# Nanobody mutations against glycine cleavage system H protein

The target was the glycine cleavage system H protein from Planctomycetota.

Target sequence: MSDQATTRPDDRKYLKSHEWMKIDGDTALIGITDHAVDELCSGNEGDLVYCDLPEVGRLVEAGQTFGEIESVKAVADLNCPVDGEVVEVNAEIEDHLEILSRDPWNEGWMIRVRITGSIDESEMMDAAGYNAFVAE

Starting nanobody, numbered sequentially along the chain: ELQLVESGGGLVQAGGSLTVSCAASGRDSSKYPKGWSRQAPGKERELVAVISNNGGTSYADTVKGRFTISRDNAKNTLYLQMNSLKPEDTAMYYCAALNLFSFEVRYWGQGTQVTVSG

The two are predicted to dock like this:
């Protein structure tokens, strides 16, 4: 059982900016971690107020912002880990932000990107590495 | 969009004190961590003080114990109180709003000059 919320999936990579990336063939599914949600909300599930995600067809680059997320107390840019084209956007997120608090892993995916370049994984972490990173 | 405007810089004698201020305008100012950076002549910008959304502070070793960062969210204002000033503190001081996740500067102010003589 996740957590409870501290059990992070092993099937994806994690960034220092708190996005996760799950490779699925020639696409990457992208979202944010439970730690990112907690930093935005300080544990208050109702505090997310706004999320802006790109349109399908948008070209994105690794290290560039793909969107923005906002809570009552904080705002943050969402960083893209790969070069590519947005091919799918989770239409439920902007109107149902509680999904991110409930399940940032499966329901809470944000965008899917068709990868158009090589992936630089040198700054990415597996779940164990990410757990150690956020515990520091 | 967020705009940051510094004020309060000036000429001060070594050993003296000065407070610089940063007025933020725009939506959501309180939602960003804030910081002060400085750039002395011929040097790179140096982040000298940071205040988080929850009020936690950190300082560069070169200013620790002498500088105090604070914020007043009701007034959308950030402060840096500088005590025991030294000539090497002479610099342009920049207000910064930081990205919560990456800690990169999202918005810069235009700067206010602090000159320490003697």
């Amino acid at each position: 059982m996740s957590d409870q919320a501290t059990t992070r999936p092993d099937d994806r990579k994690y960034l220092k900016s708190h996005e996760w990336m799950k490779i699925d063939g020639d696409t990457a599914l992208i979202g944010i971690t439970d730690h990112a949600v907690d930093e935005l909300c300080s544990g208050n599930e109702g505090d997310l107020v706004y999320c802006d995600l790109p349109e399908v067809g948008r070209l994105v680059e690794a290290g560039q912002t793909f969107g923005e997320i906002e809570s009552v107390k904080a705002v943050a840019d969402l960083n893209c880990p790969v070069d590519g084209e947005v091919v799918e956007v989770n239409a439920e997120i902007e109107d149902h932000l509680e999904i991110l608090s409930r399940d940032p892993w499966n329901e809470g995916w944000m965008i899917r990107v068709r990868i158009t370049g090589s992936i630089d994984e040198s700054e990415m972490m597996d779940a164990a590495g990410y757990n150690a990173f956020v515990a520091e | 969009e967020l705009q940051l405007v510094e004020s309060g810089g000036g000429l001060v004698q070594a050993g003296g004190s000065l407070t610089v201020s940063c007025a933020a305008s725009g939506r959501d100012s309180s939602k960003y961590p804030k910081g002060w950076s400085r750039q002395a002549p011929g040097k790179e910008r140096e982040l000298v003080a940071v205040i988080s959304n929850n009020g936690g502070t950190s300082y560069a070793d070169t200013v620790k114990g002498r500088f105090t960062i604070s914020r007043d969210n009701a007034k959308n204002t950030l402060y840096l109180q500088m005590n025991s000033l030294k000539p090497e503190d002479t610099a342009m001081y920049y207000c910064a709003a930081l990205n919560l996740f990456s800690f990169e500067v999202r918005y810069w102010g235009q700067g206010t000059q602090v000159t320490v003589s003697g």

Every structure and binding outcome described here was predicted by computer rather than measured.

## D28A/K31N

D28A/K31N was predicted to impair binding severely, leaving the starting design as the incumbent, the best so far. In the binder's CDR1 loop, Asp28 had sat near the like-charged target Glu70, while Lys31 had formed a salt bridge with Glu70 and lain along target residues Val72 to Val75. The variant could not be placed reliably on the target. Losing the long lysine was a plausible cause, but neither mutation was tested alone.

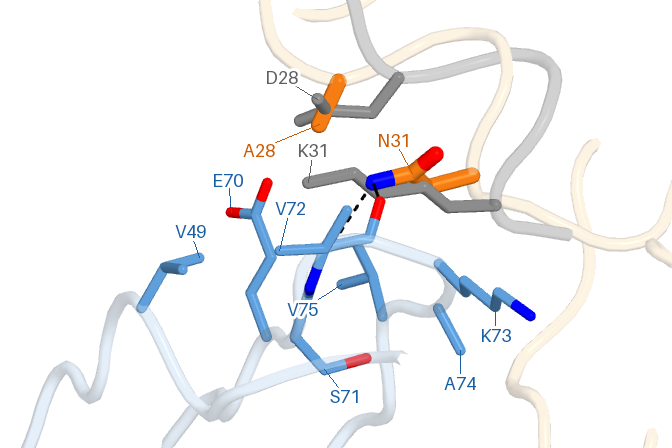
D28A/K31N near target Glu70 to Val75, with old side chains in gray, new ones in orange and target residues in blue. These views use one predicted model apiece and draw its polar contacts as dashes; the discussion ignores those that don't recur across predictions.

## N53L/N99A

With N53L/N99A, the modelled interaction was essentially unchanged, and the incumbent stayed. Binder Asn53 in CDR2 and Asn99 in CDR3 had hydrogen-bonded to the target's Lys73 backbone and Asp77, respectively. Their nonpolar replacements could not, but new backbone hydrogen bonds from binder Leu100 to target Val75 and Asp77 may have compensated.

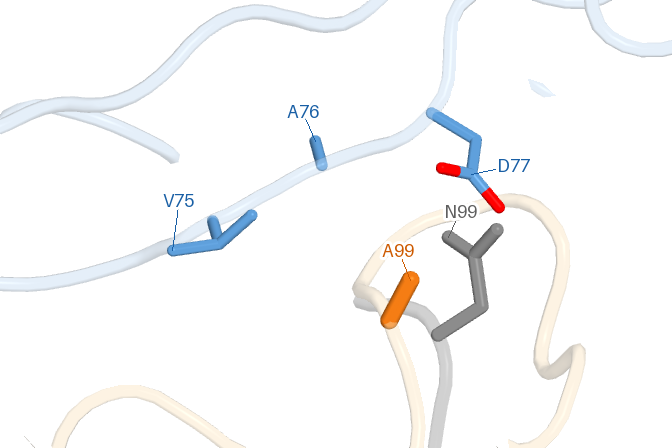
N99A beside target Val75, Ala76 and Asp77.

## K31F/L100Y

K31F/L100Y was computed to be roughly neutral and was not kept. Binder Phe31 gave up the salt bridge but still covered target Val72 to Val75. Binder Tyr100 retained leucine's contacts with target Leu40 and Ala76 and added a hydrogen bond to the Glu39 backbone, while CDR3 formed new ones to target Asp77. Gains in one loop may have offset losses in the other.

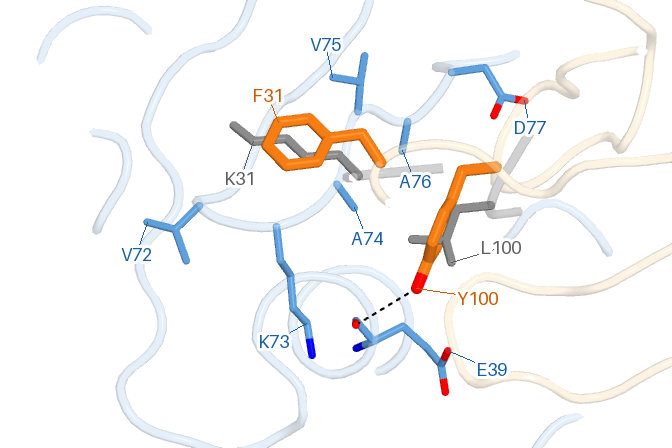
K31F/L100Y with target Glu39 and Val72 to Asp77.

## L100I

The L100I variant was expected to be a weaker binder and was set aside. Isoleucine still touched target Ala76 but no longer reached Leu40, and binder Asn99 lost its hydrogen bond to target Asp77. Branching closer to the backbone probably suited this hydrophobic patch less well.

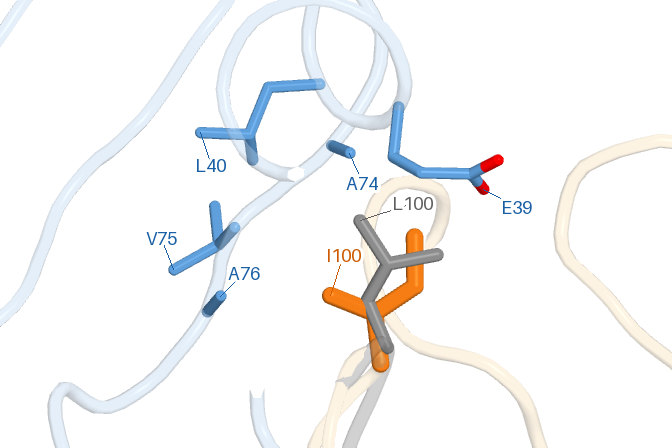
L100I near target Leu40 and Ala76.

## N99D

N99D was predicted to improve binding, and this variant became the incumbent. Binder Asn99 had hydrogen-bonded to target Asp77; Asp99 bonded to that residue's backbone and stayed against it. Bringing two negative charges together would ordinarily be costly, so the contacts did not fully explain the gain.

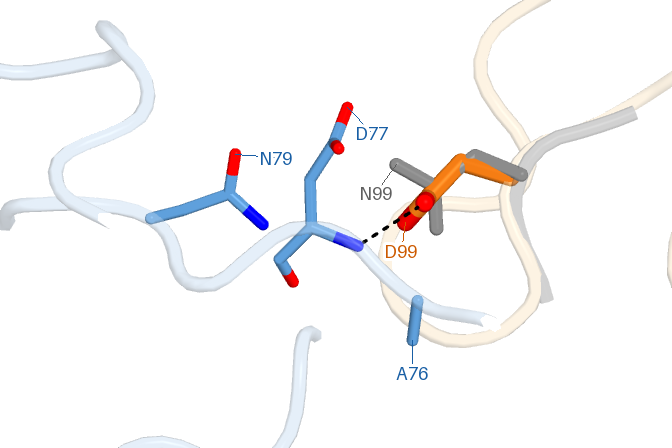
N99D beside target Ala76, Asp77 and Asn79.

## Y32I

The modelled interaction got much weaker with Y32I, which was discarded. Binder Tyr32 had rested against target Val75, whereas isoleucine yielded no dependable arrangement of the complex. Hydrophobicity alone was apparently insufficient here.

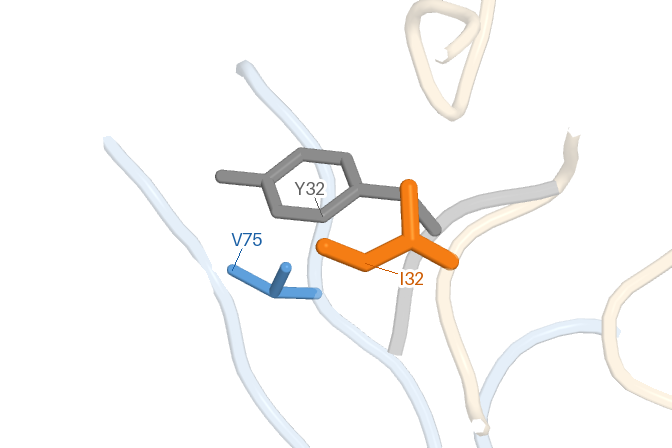
Y32I overlaid on the incumbent's pose beside target Val75.

## Y32H/F103R

Y32H/F103R was computed to be favorable, and both mutations joined N99D in the incumbent. Binder His32 preserved the contact with target Val75 using a smaller ring. In CDR3, Phe103 had lacked a consistent partner, whereas Arg103 formed a salt bridge with target Glu39. This variant could not show which mutation mattered more.

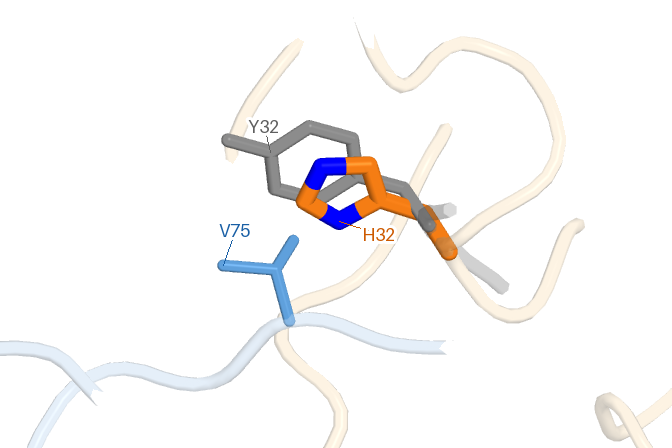
Y32H next to target Val75.

## R103Y

R103Y left predicted binding about the same, so the incumbent kept arginine. Binder Tyr103 lost the salt bridge to target Glu39 and made no lasting contact in its place. That suggested the bridge contributed little, and that His32 might have mattered in the preceding gain.

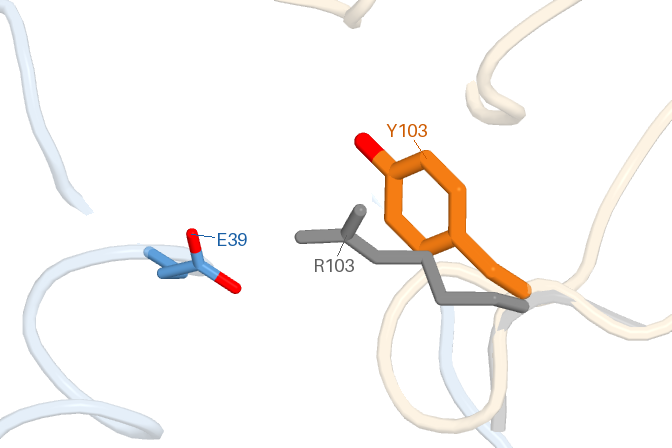
R103Y with target Glu39.

## D99K

The D99K variant was expected to be a far weaker binder and was rejected. Binder Asp99 had hydrogen-bonded to the backbone of target Asp77; with lysine, no trustworthy pose emerged. Although its charge complemented Asp77, lysine may have been too long for this site, and its side chain could not accept a hydrogen bond.

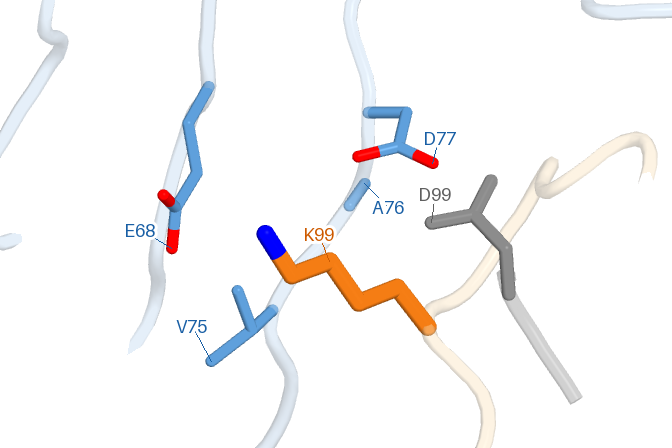
D99K near target Glu68 and Val75 to Asp77.

## F101R

F101R was computed to be highly unfavorable, and the incumbent stood. Binder Phe101 had nestled among target Ser17, Ala36, Leu40, Ile69, Ala76 and Leu78. The arginine variant had no convincing placement, probably because this largely nonpolar pocket could not accommodate a buried charge.

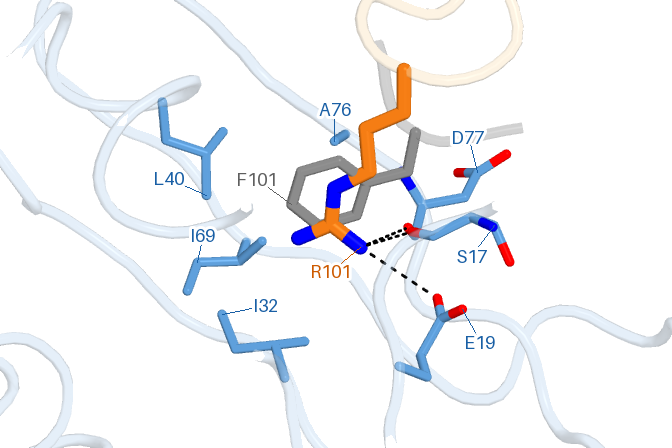
F101R among target Ser17, Ile32, Leu40, Ile69 and Ala76.

## D99N/L100W

D99N/L100W was predicted to impair binding and was not carried forward. Binder Asn99 lacked aspartate's hydrogen bond to the target backbone, and Trp100 touched target Ala74 and Ala76 but left Glu39 and Leu40. Binder Arg103 and Arg106 also lost their salt bridges, although other contacts formed. Because the pair reversed an earlier gain, tryptophan alone could not be blamed.

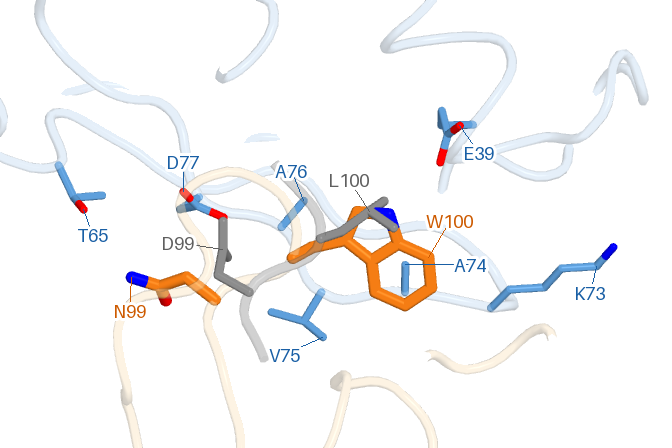
D99N/L100W with target Glu39 and Lys73 to Asp77.

## H32A

With H32A, the modelled interaction became far weaker, so histidine stayed. Alanine removed the ring that had lain against target Val75, and the binder's position became uncertain. Together with Y32I, this pointed to a need for a flat aromatic side chain.

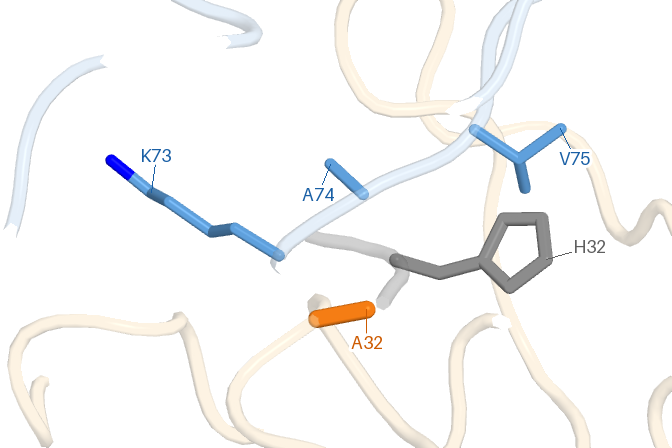
H32A beside target Lys73, Ala74 and Val75.

## S102Y

S102Y was predicted to impair binding greatly and was dropped. Binder Ser102 had only grazed target Ser17 and Asn79, whereas tyrosine pressed against both and hydrogen-bonded to Asn79. However, the neighboring binder Phe101 lost contact with target Ile69. The added bulk may have disturbed its seating, though the contacts did not clearly account for so large a decline.

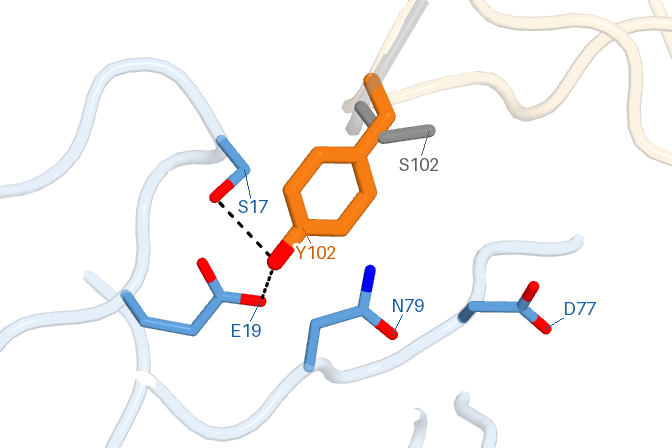
S102Y near target Ser17, Glu19, Asp77 and Asn79.

## D28H

The D28H variant was expected to be a stronger binder and took over as the incumbent. Binder Asp28 had placed a negative charge near target Glu70. His28 instead hydrogen-bonded to Glu70 and lay against both it and target Val75. Relief of repulsion and the added contact probably both helped.

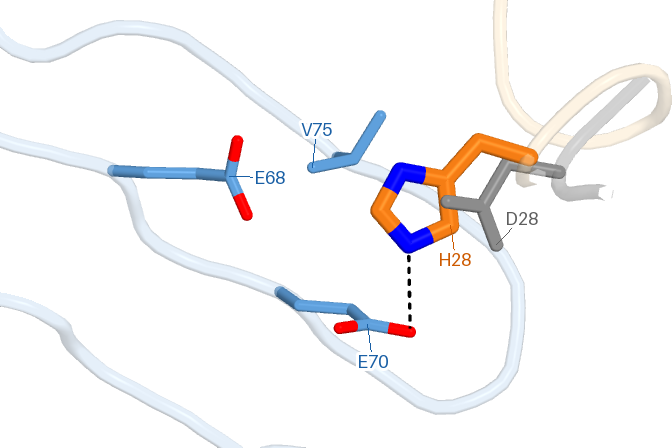
D28H with target Glu68, Glu70 and Val75.

## S30P

S30P was computed to be unfavorable, so serine was retained. Both residues merely brushed target Lys73, but with proline, binder His28 lost its hydrogen bond to target Glu70, even as binder Lys31 gained contact there. Proline's constrained backbone may have shifted CDR1.

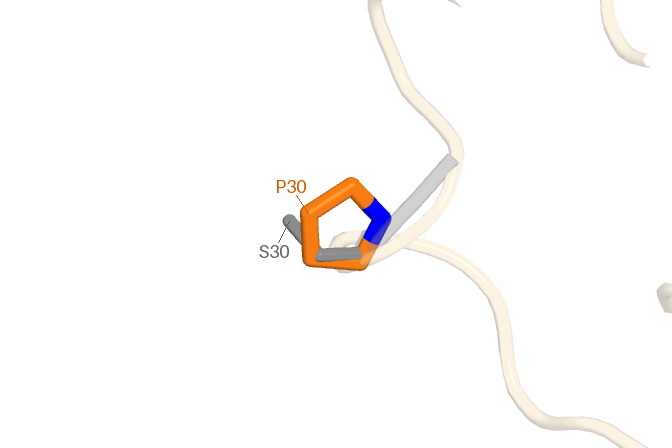
S30P, with no target residue close enough to be drawn.

## H28N/F101N

H28N/F101N made the modelled interaction much weaker, and neither mutation was kept. Binder Asn28 preserved the hydrogen bond to target Glu70 but lost histidine's packing. Binder Asn101 touched only target Ser17 and His18, abandoning Ala36, Leu40, Ile69 and Ala76. Vacating that pocket was a likely cause, consistent with F101R, although the two effects were not separated.

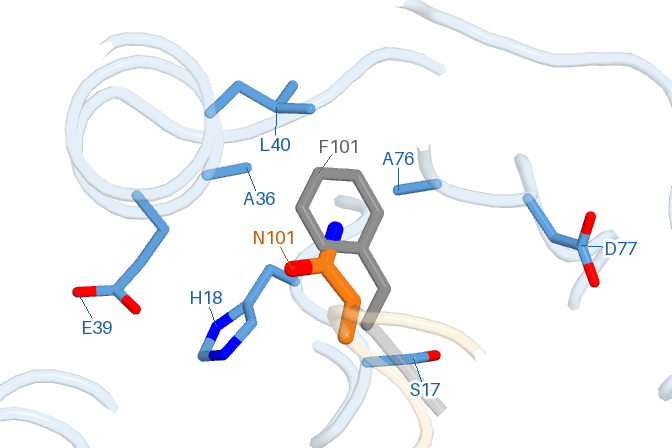
F101N among target Ser17, His18, Ala36, Leu40 and Ala76.

## N53Q

N53Q was predicted to make little difference to binding, and the incumbent remained. Binder Asn53 had only skimmed target Lys73 and Ala74, while the longer glutamine hydrogen-bonded to the Lys73 backbone. Such a peripheral bond may have offered little advantage over one to water.

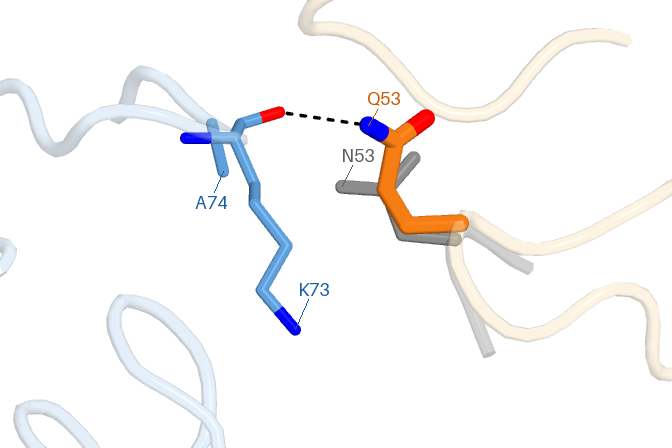
N53Q beside target Lys73 and Ala74.

## D28H/Y32H/N99D/F103R

The best design overall carried D28H/Y32H/N99D/F103R. Its interface was modelled with confidence, and it was expected to be a much stronger binder than the starting nanobody.

Final sequence: ELQLVESGGGLVQAGGSLTVSCAASGRHSSKHPKGWSRQAPGKERELVAVISNNGGTSYADTVKGRFTISRDNAKNTLYLQMNSLKPEDTAMYYCAALDLFSREVRYWGQGTQVTVSG

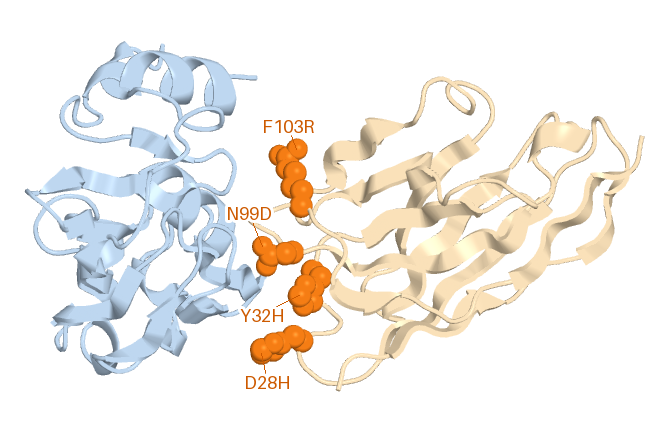
The whole final complex, with the target in pale blue, the binder in pale orange and side chains that differ from the start as orange spheres.

In the binder's CDR3, the predictions favored phenylalanine at 101 to fill the pocket lined by target Ala36, Leu40, Ile69 and Ala76. Around it, they favored leucine at 100, a small serine at 102 and aspartate at 99, bonded to the backbone of target Asp77. Binder Arg106 also paired with Asp77 but was never varied.

In CDR1, they favored histidine at 28 against target Glu70 and an aromatic ring at 32 against target Val75. Binder position 31 appeared to need a side chain large enough to lie along target Lys73 to Val75, with lysine also supplying a salt bridge. Binder positions 53 and 103 seemed more tolerant, and the Arg103 salt bridge was not among the final design's contacts.

The predictions argued against polar or charged residues at binder position 101, lysine at 99, isoleucine at 100, a bulky ring at 102, proline at 30 and removing the ring at 32. Overall, they favored side chains whose shape fitted the target more consistently than they favored extra hydrogen bonds or opposite charges.